Interviewer: The target is an HNH domain-containing protein from Cytophagales: MTGKWSKKSWTGESSAFYQTTKWKNFRKKIIEETPLCELCSQYGFVNAGKIADHIIPRSICEDLEYEVDNIQILCEDFEGGTNCHSQKTAQSRNIKLIESFIDEMENGKLQYICTEKKKKKLFELLKEKGLK

The starting nanobody, numbered sequentially along its chain, is: QVQLVESGGGLVQPGGSLRLSCAASGSDFRKLLMGWYRQAPGEQRESVASMNSNGGANYADSVKGRFTISRDNAKNTVALQMNSLKPEDTAVYYCHALRFSGYGPVEYWGQGTQVTVSS

Modelled complex:
């Protein structure tokens, strides 16, 4: 109605994906089953889950976008301090190739972007798909 | 680096009370998740109480209704009020903090303070 497209409302391919009914239903189901931030929970803290995060981002591998083992639930609460989703995004944003991403998860700066339990499951999935 | 210093431990009779305090320094305190763990002799360290980023508190079942965690962002402290103490609460109590950084999660631990509940 305003006739203004905000620069903050970039409508690229990834933005459209998150508005689909399929994604919204998928996200809702996972959050209902896992209502707490998984990273905070691994360290003994209870924070609400806000984001269904693609551990390996869609920009790197779209084939994993609906794989439950590539999804973790993270907090995104900027009030009071902890924001696991923002920190995960910052650590991973400059890695563009799936082989590099996997190597950084095993041996490098991405060793802590998801829980150890989820990393084990994700690596099993990657081996089954021939990506690891 | 974050540094955590506990105080307030000691010897107390069953049914008594103690208040532990933990002073945090070296980081923006509001970005720290804070909690208390304890470790009895021969046992694994266990979570006692934690405070989430919005100020909500969570407790181990064994201490619910008896212990209260609180934080004071102005003083950069977290406290554990322990009431109705029992011999099984005897342990070293540790202040715990978690900060997420650009290099992943970082845990910080205090040196511990002894709490002994003995008749």
């Amino acid at each position: 109605m305003t006739g203004k497209w905000s620069k903050k409302s970039w409508t690229g391919e990834s933005s459209a994906f998150y508005q689909t009914t399929k994604w919204k239903n998928f996200r809702k189901k996972i959050i209902e089953e896992t209502p707490l931030c998984e990273l905070c929970s691994q360290y003994g803290f209870v924070n609400a889950g806000k984001i269904a995060d693609h551990i390996i981002p869609r920009s790197i591998c779209e084939d994993l976008e609906y794989e439950v083992d590539n999804i973790q639930i993270l907090c995104e609460d900027f009030e009071g301090g902890t924001n696991c989703h923002s920190q995960k995004t910052a650590q991973s944003r400059n890695i563009k190739l799936i082989e590099s991403f996997i190597d950084e998860m095993e041996n490098g700066k991405l060793q802590y972007i998801c829980t150890e339990k989820k990393k084990k499951k994700l690596f099993e999935l990657l081996k089954e798909k021939g990506l690891k | 680096q974050v540094q955590l210093v506990e105080s307030g431990g000691g010897l107390v009779q069953p049914g008594g009370s103690l208040r532990l305090s933990c002073a945090a320094s070296g980081s923006d305190f509001r970005k720290l998740l804070m909690g208390w763990y304890r470790q009895a002799p021969g046992e694994q360290r266990e979570s006692v109480a934690s405070m989430n980023s919005n100020g909500g508190a969570n407790y181990a079942d064994s201490v619910k209704g008896r212990f209260t965690i609180s934080r004071d962002n102005a003083k950069n402290t977290v406290a554990l009020q322990m009431n109705s103490l029992k011999p099984e609460d005897t342990a070293v109590y540790y202040c715990h903090a978690l900060r997420f950084s650009g290099y992943g999660p970082v845990e910080y631990w205090g040196q511990g303070t002894q709490v002994t509940v003995s008749s």

Designer: Every structure and change in binding here is a prediction, not a measurement.

Interviewer: What do S53->A in the binder's CDR2 and L98->F in CDR3 do?

Designer: By the model, this design is about as likely to bind as the start, which remains the parent. A53 keeps its backbone hydrogen bond to target N47 but loses the side-chain bond and the contact with G80. F98, like leucine, rests against target Y43 and F45. Binder Y37 and E107 both lose contact with Y43.

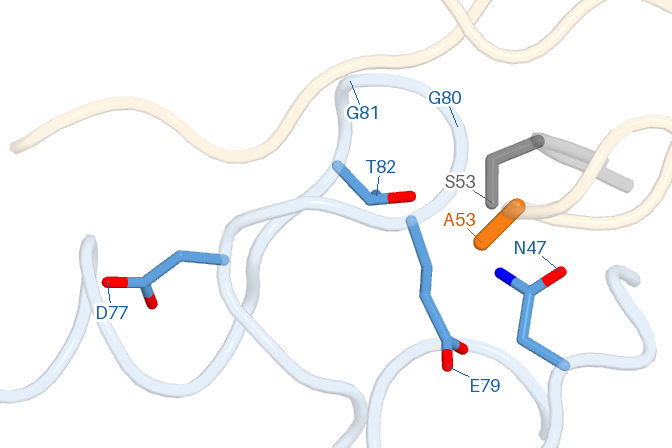
S53->A near target N47 and G80, with the old side chain gray, the new one orange and target residues blue. Each close-up shows one of several predicted models, with close polar atoms joined by dashes; a bond that most other predictions lack is treated as absent in the text.

Interviewer: What about L98->W with F100->I, both in CDR3?

Designer: The model finds binding less likely and cannot place this design reliably. In the parent, L98 meets target Y43 and F45, while F100 lies against L39, T82, C84 and Q87. Tryptophan may be too bulky, but either mutation could be responsible.

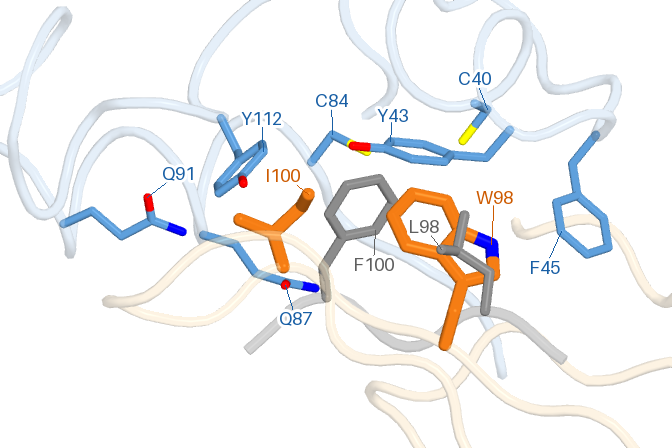
L98->W and F100->I near target Y43, F45, C84 and Q87.

Interviewer: And S53->Y with E107->S in CDR3?

Designer: Predicted binding is less likely, with no dependable pose. Tyrosine may not fit where serine bonds to target N47, and shortening E107 could remove its contact with target Y43.

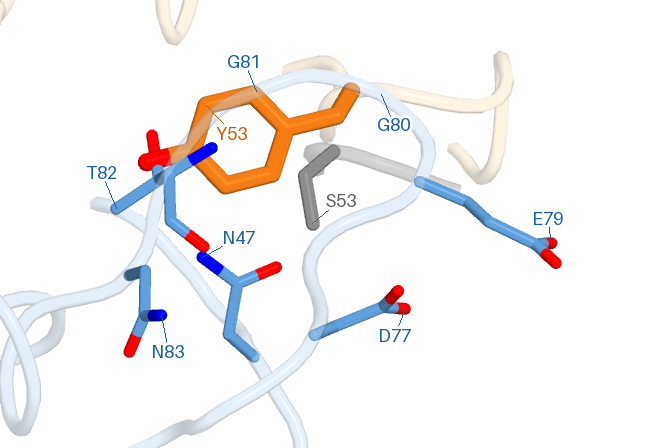
S53->Y, laid onto the parent's pose, near target N47 and G80.

Interviewer: How does L33->Y in CDR1 fare with N52->H in CDR2?

Designer: It is less likely to bind, by the model, and its position is uncertain. The parent's L33 touches target F45 and T82, and N52 hydrogen-bonds to the backbone of V46. Two added rings might crowd this patch.

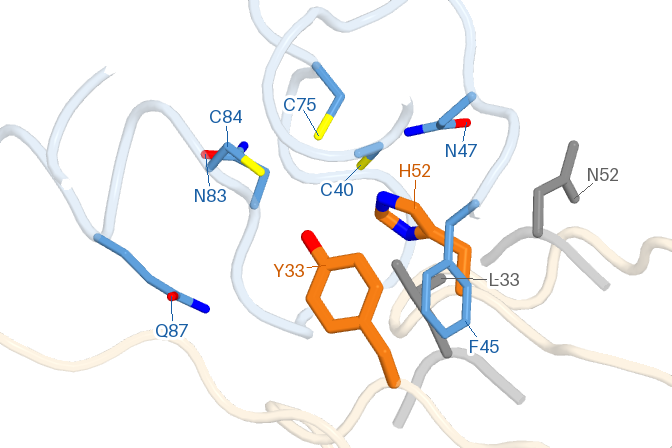
L33->Y and N52->H near target F45 and N47.

Interviewer: What happens with K31->L in CDR1?

Designer: The modelled chance of binding falls, and no clear pose emerges. K31 only leans on target G81, which hardly explains this. Perhaps a flexible, charged side chain suits that loop better than a branched, greasy one.

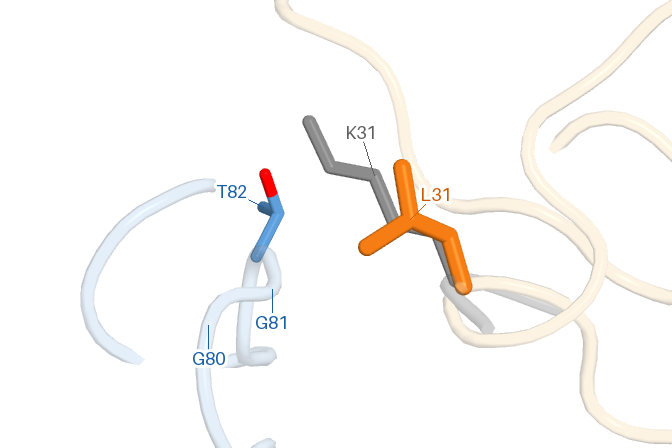
K31->L beside target G80, G81 and T82.

Interviewer: How about S53->D with G102->H in CDR3?

Designer: This design is more likely to bind, by the model, and becomes the parent. Position 53 leaves target N47 and G80: aspartate touches G81 and hydrogen-bonds to both the backbone and side chain of T82. H102 loses glycine's backbone bond to target Q87 and just grazes Q91. A carboxylate is a good hydrogen-bond acceptor, making D53 a plausible contributor, though neither mutation appears alone.

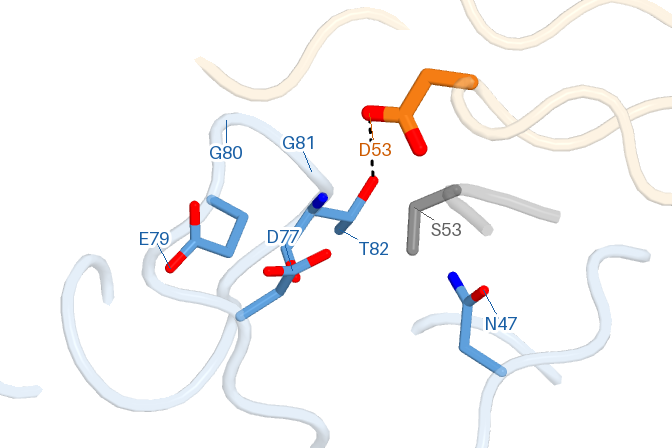
S53->D near target N47, G81 and T82.

Interviewer: From that parent, what do N58->W in CDR2 and G104->H in CDR3 do?

Designer: They make binding far less likely in the model, leaving no trustworthy pose. N58 sits against target V46, and G104 brushes Q91. Both replacements add considerable bulk, possibly more than there is room for.

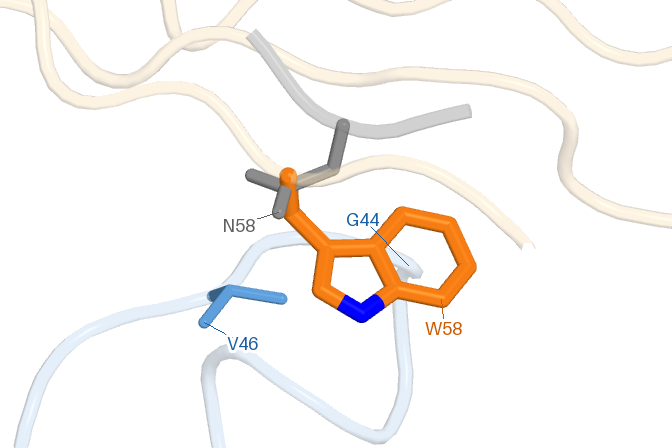
N58->W near target G44 and V46.

Interviewer: And F100->L with H102->N?

Designer: The model rates binding more likely, so both carry forward. F100 touches target C40, T82, C84 and Q87, whereas L100 keeps only T82. N102 rests on target A90 in place of histidine's faint contact with Q91. The contacts don't explain the gain; smaller side chains may let CDR3 settle more comfortably.

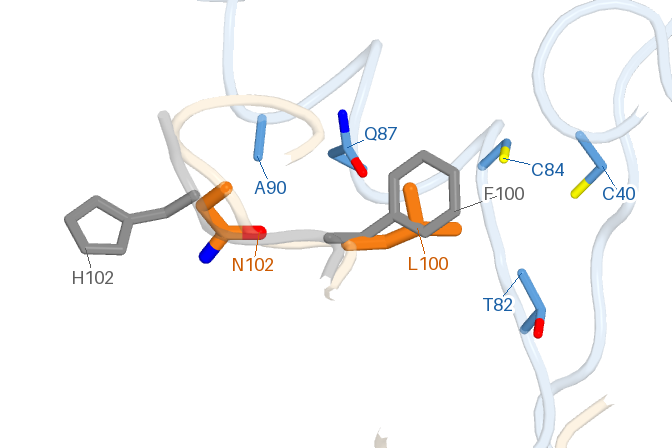
F100->L and H102->N near target T82, C84, Q87 and A90.

Interviewer: What comes of D53->H with E107->W?

Designer: Binding becomes far less likely, by the model, and the placement is unreliable. Histidine removes the carboxylate that bonds to target T82, while tryptophan puts a large ring where E107 meets target Y43. Either could be costly.

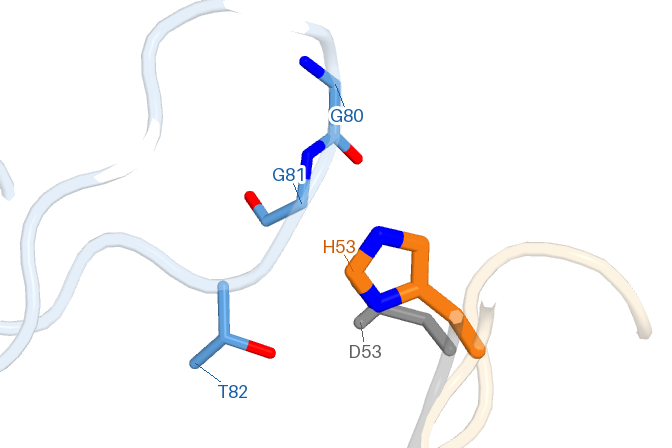
D53->H, laid onto the parent's pose, beside target G81 and T82.

Interviewer: What does L98->V do by itself?

Designer: This design is predicted to be far less likely to bind. Valine still touches target Y43 and F45, so the partners alone don't explain it. Being shorter than leucine or phenylalanine, it may fill the space against those rings less snugly.

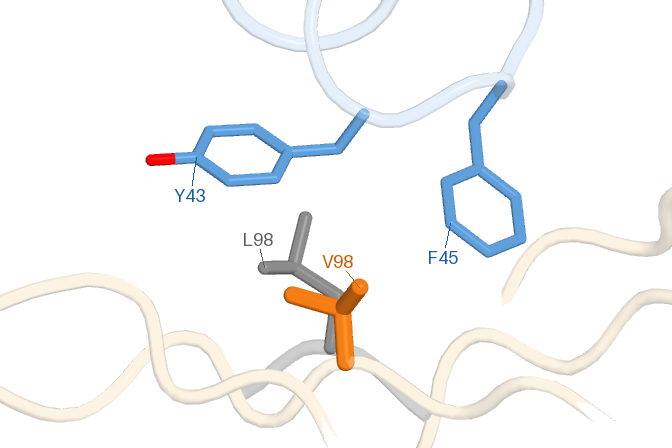
L98->V against target Y43 and F45.

Interviewer: And M34->Y in CDR1 with S50->R in CDR2?

Designer: The model makes binding far less likely and settles on no firm pose. S50 hydrogen-bonds to the backbone of target G44 and lies against F45, a spot that may not accommodate a long, charged arginine. M34 scarcely reaches F45, but this position usually faces the nanobody's core, where tyrosine could disturb the fold.

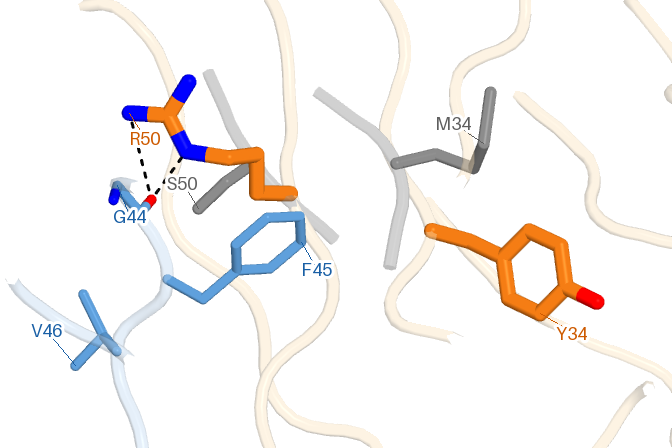
M34->Y and S50->R near target G44, F45 and V46.

Interviewer: How does G104->A fare?

Designer: It is far less likely to bind, by the model. Glycine only skims target Q91, while alanine touches Y112, and binder N102 gains a backbone hydrogen bond to Q91. Those gains don't account for the result. The loop may need a backbone shape that favors glycine, which would also fit the design containing G104->H.

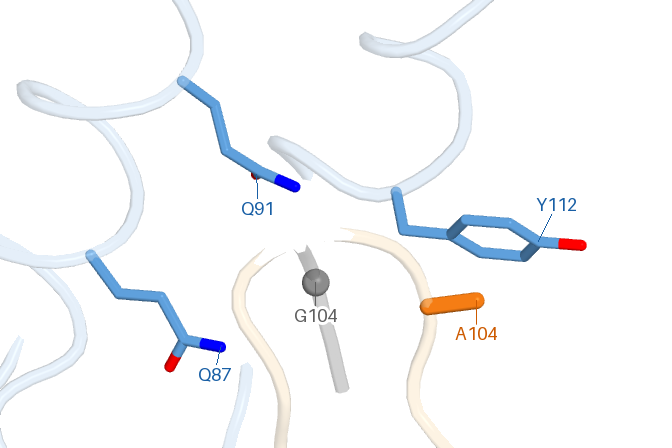
G104->A near target Q87, Q91 and Y112.

Interviewer: What about N52->L?

Designer: By the model, binding is far more likely, and this becomes the parent. In the preceding parent, N52 hydrogen-bonds to target N47; leucine instead nestles against F45 and N47. Binder S101 gains a backbone bond to target Y112, and P105 reaches Q111, while Y37 and S50 lose their bonds to the backbone of target Y43 and G44. Nonpolar cover for F45 plausibly outweighs those losses, and the more polar histidine would supply it less well.

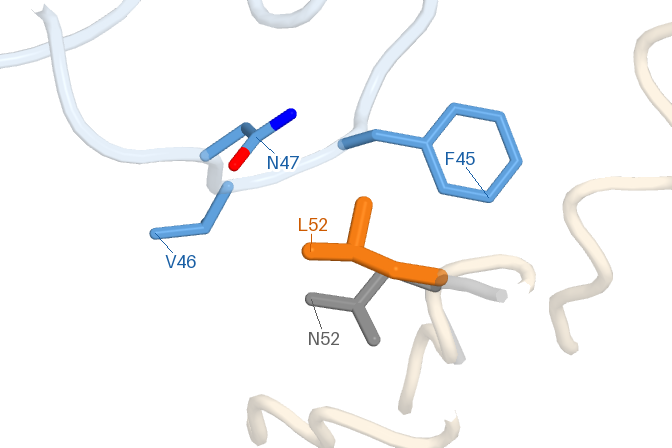
N52->L beside target F45, V46 and N47.

Interviewer: What do S101->N and V106->E, both in CDR3, change?

Designer: The predicted likelihood of binding stays about level, so the parent stands. N101 keeps the backbone hydrogen bond to target Y112, and neither valine nor glutamate at 106 touches the target consistently.

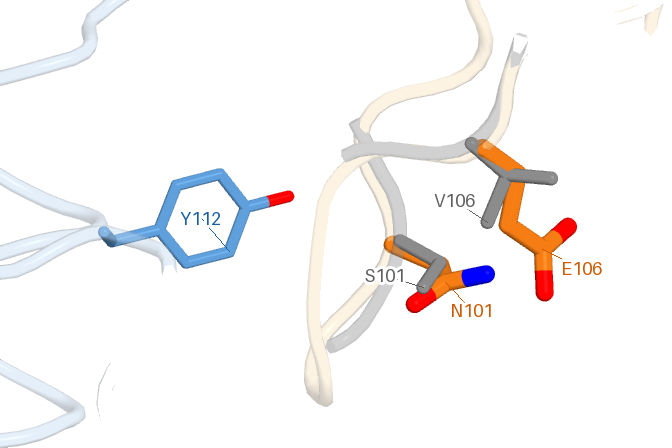
S101->N and V106->E near target Y112.

Interviewer: And S101->N alone?

Designer: It is about as likely to bind as the parent, by the model, and is not kept. The bond to target Y112 persists, presumably because it uses the backbone that serine and asparagine share.

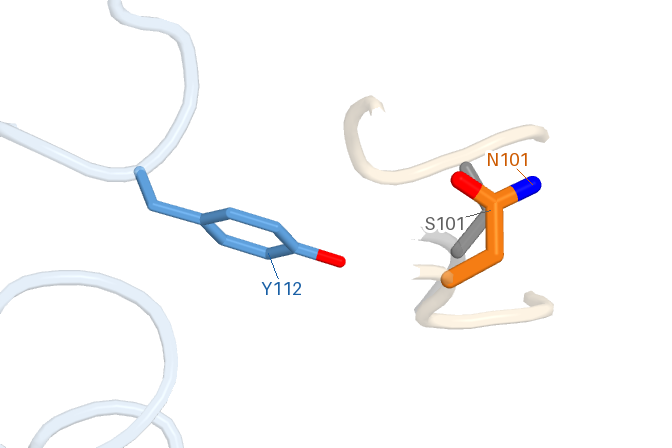
S101->N beside target Y112.

Interviewer: Which design comes out best overall?

Designer: The one carrying N52->L, S53->D, F100->L and G102->N. The model places it confidently and finds it far more likely to bind than the start. Its sequence is: QVQLVESGGGLVQPGGSLRLSCAASGSDFRKLLMGWYRQAPGEQRESVASMLDNGGANYADSVKGRFTISRDNAKNTVALQMNSLKPEDTAVYYCHALRLSNYGPVEYWGQGTQVTVSS

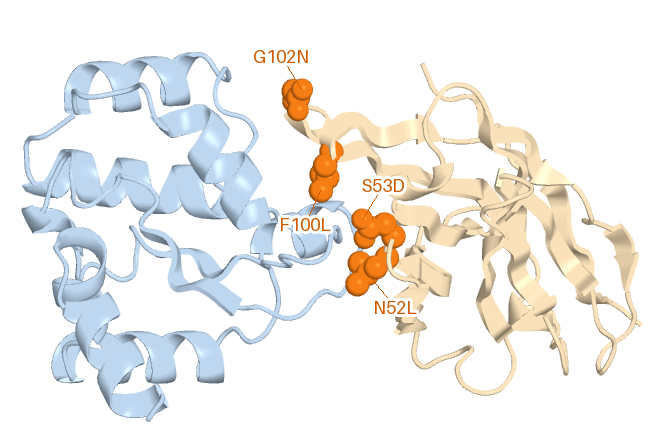
The final complex, with the target pale blue, the binder pale orange and side chains that differ from the start as orange spheres.

Interviewer: What does this target want from a binder?

Designer: The predictions favor close, largely nonpolar packing around target F45 and Y43. Binder L33, S50, L52, H96 and L98 surround F45, while L98, P105 and E107 meet Y43. Leucine at 52 has the clearest support, and 98 seems to need more reach than valine offers.

Around that patch, the favored design has aspartate at 53 hydrogen-bonding to target T82, leucine at 100 against T82 and Y112, and asparagine at 102, though each arrives in a paired change. Backbone bonds from binder 101 and 104 hold target Y112; serine or asparagine serves at 101, but 104 appears to need glycine.

The predictions argue against leucine at 31, valine at 98 and alanine at 104. Designs with bulkier residues at 33, 34, 50 or 58, rings at 52 or 53, or tryptophan at 98 or 107 also fare poorly, although their paired mutations leave the individual causes uncertain.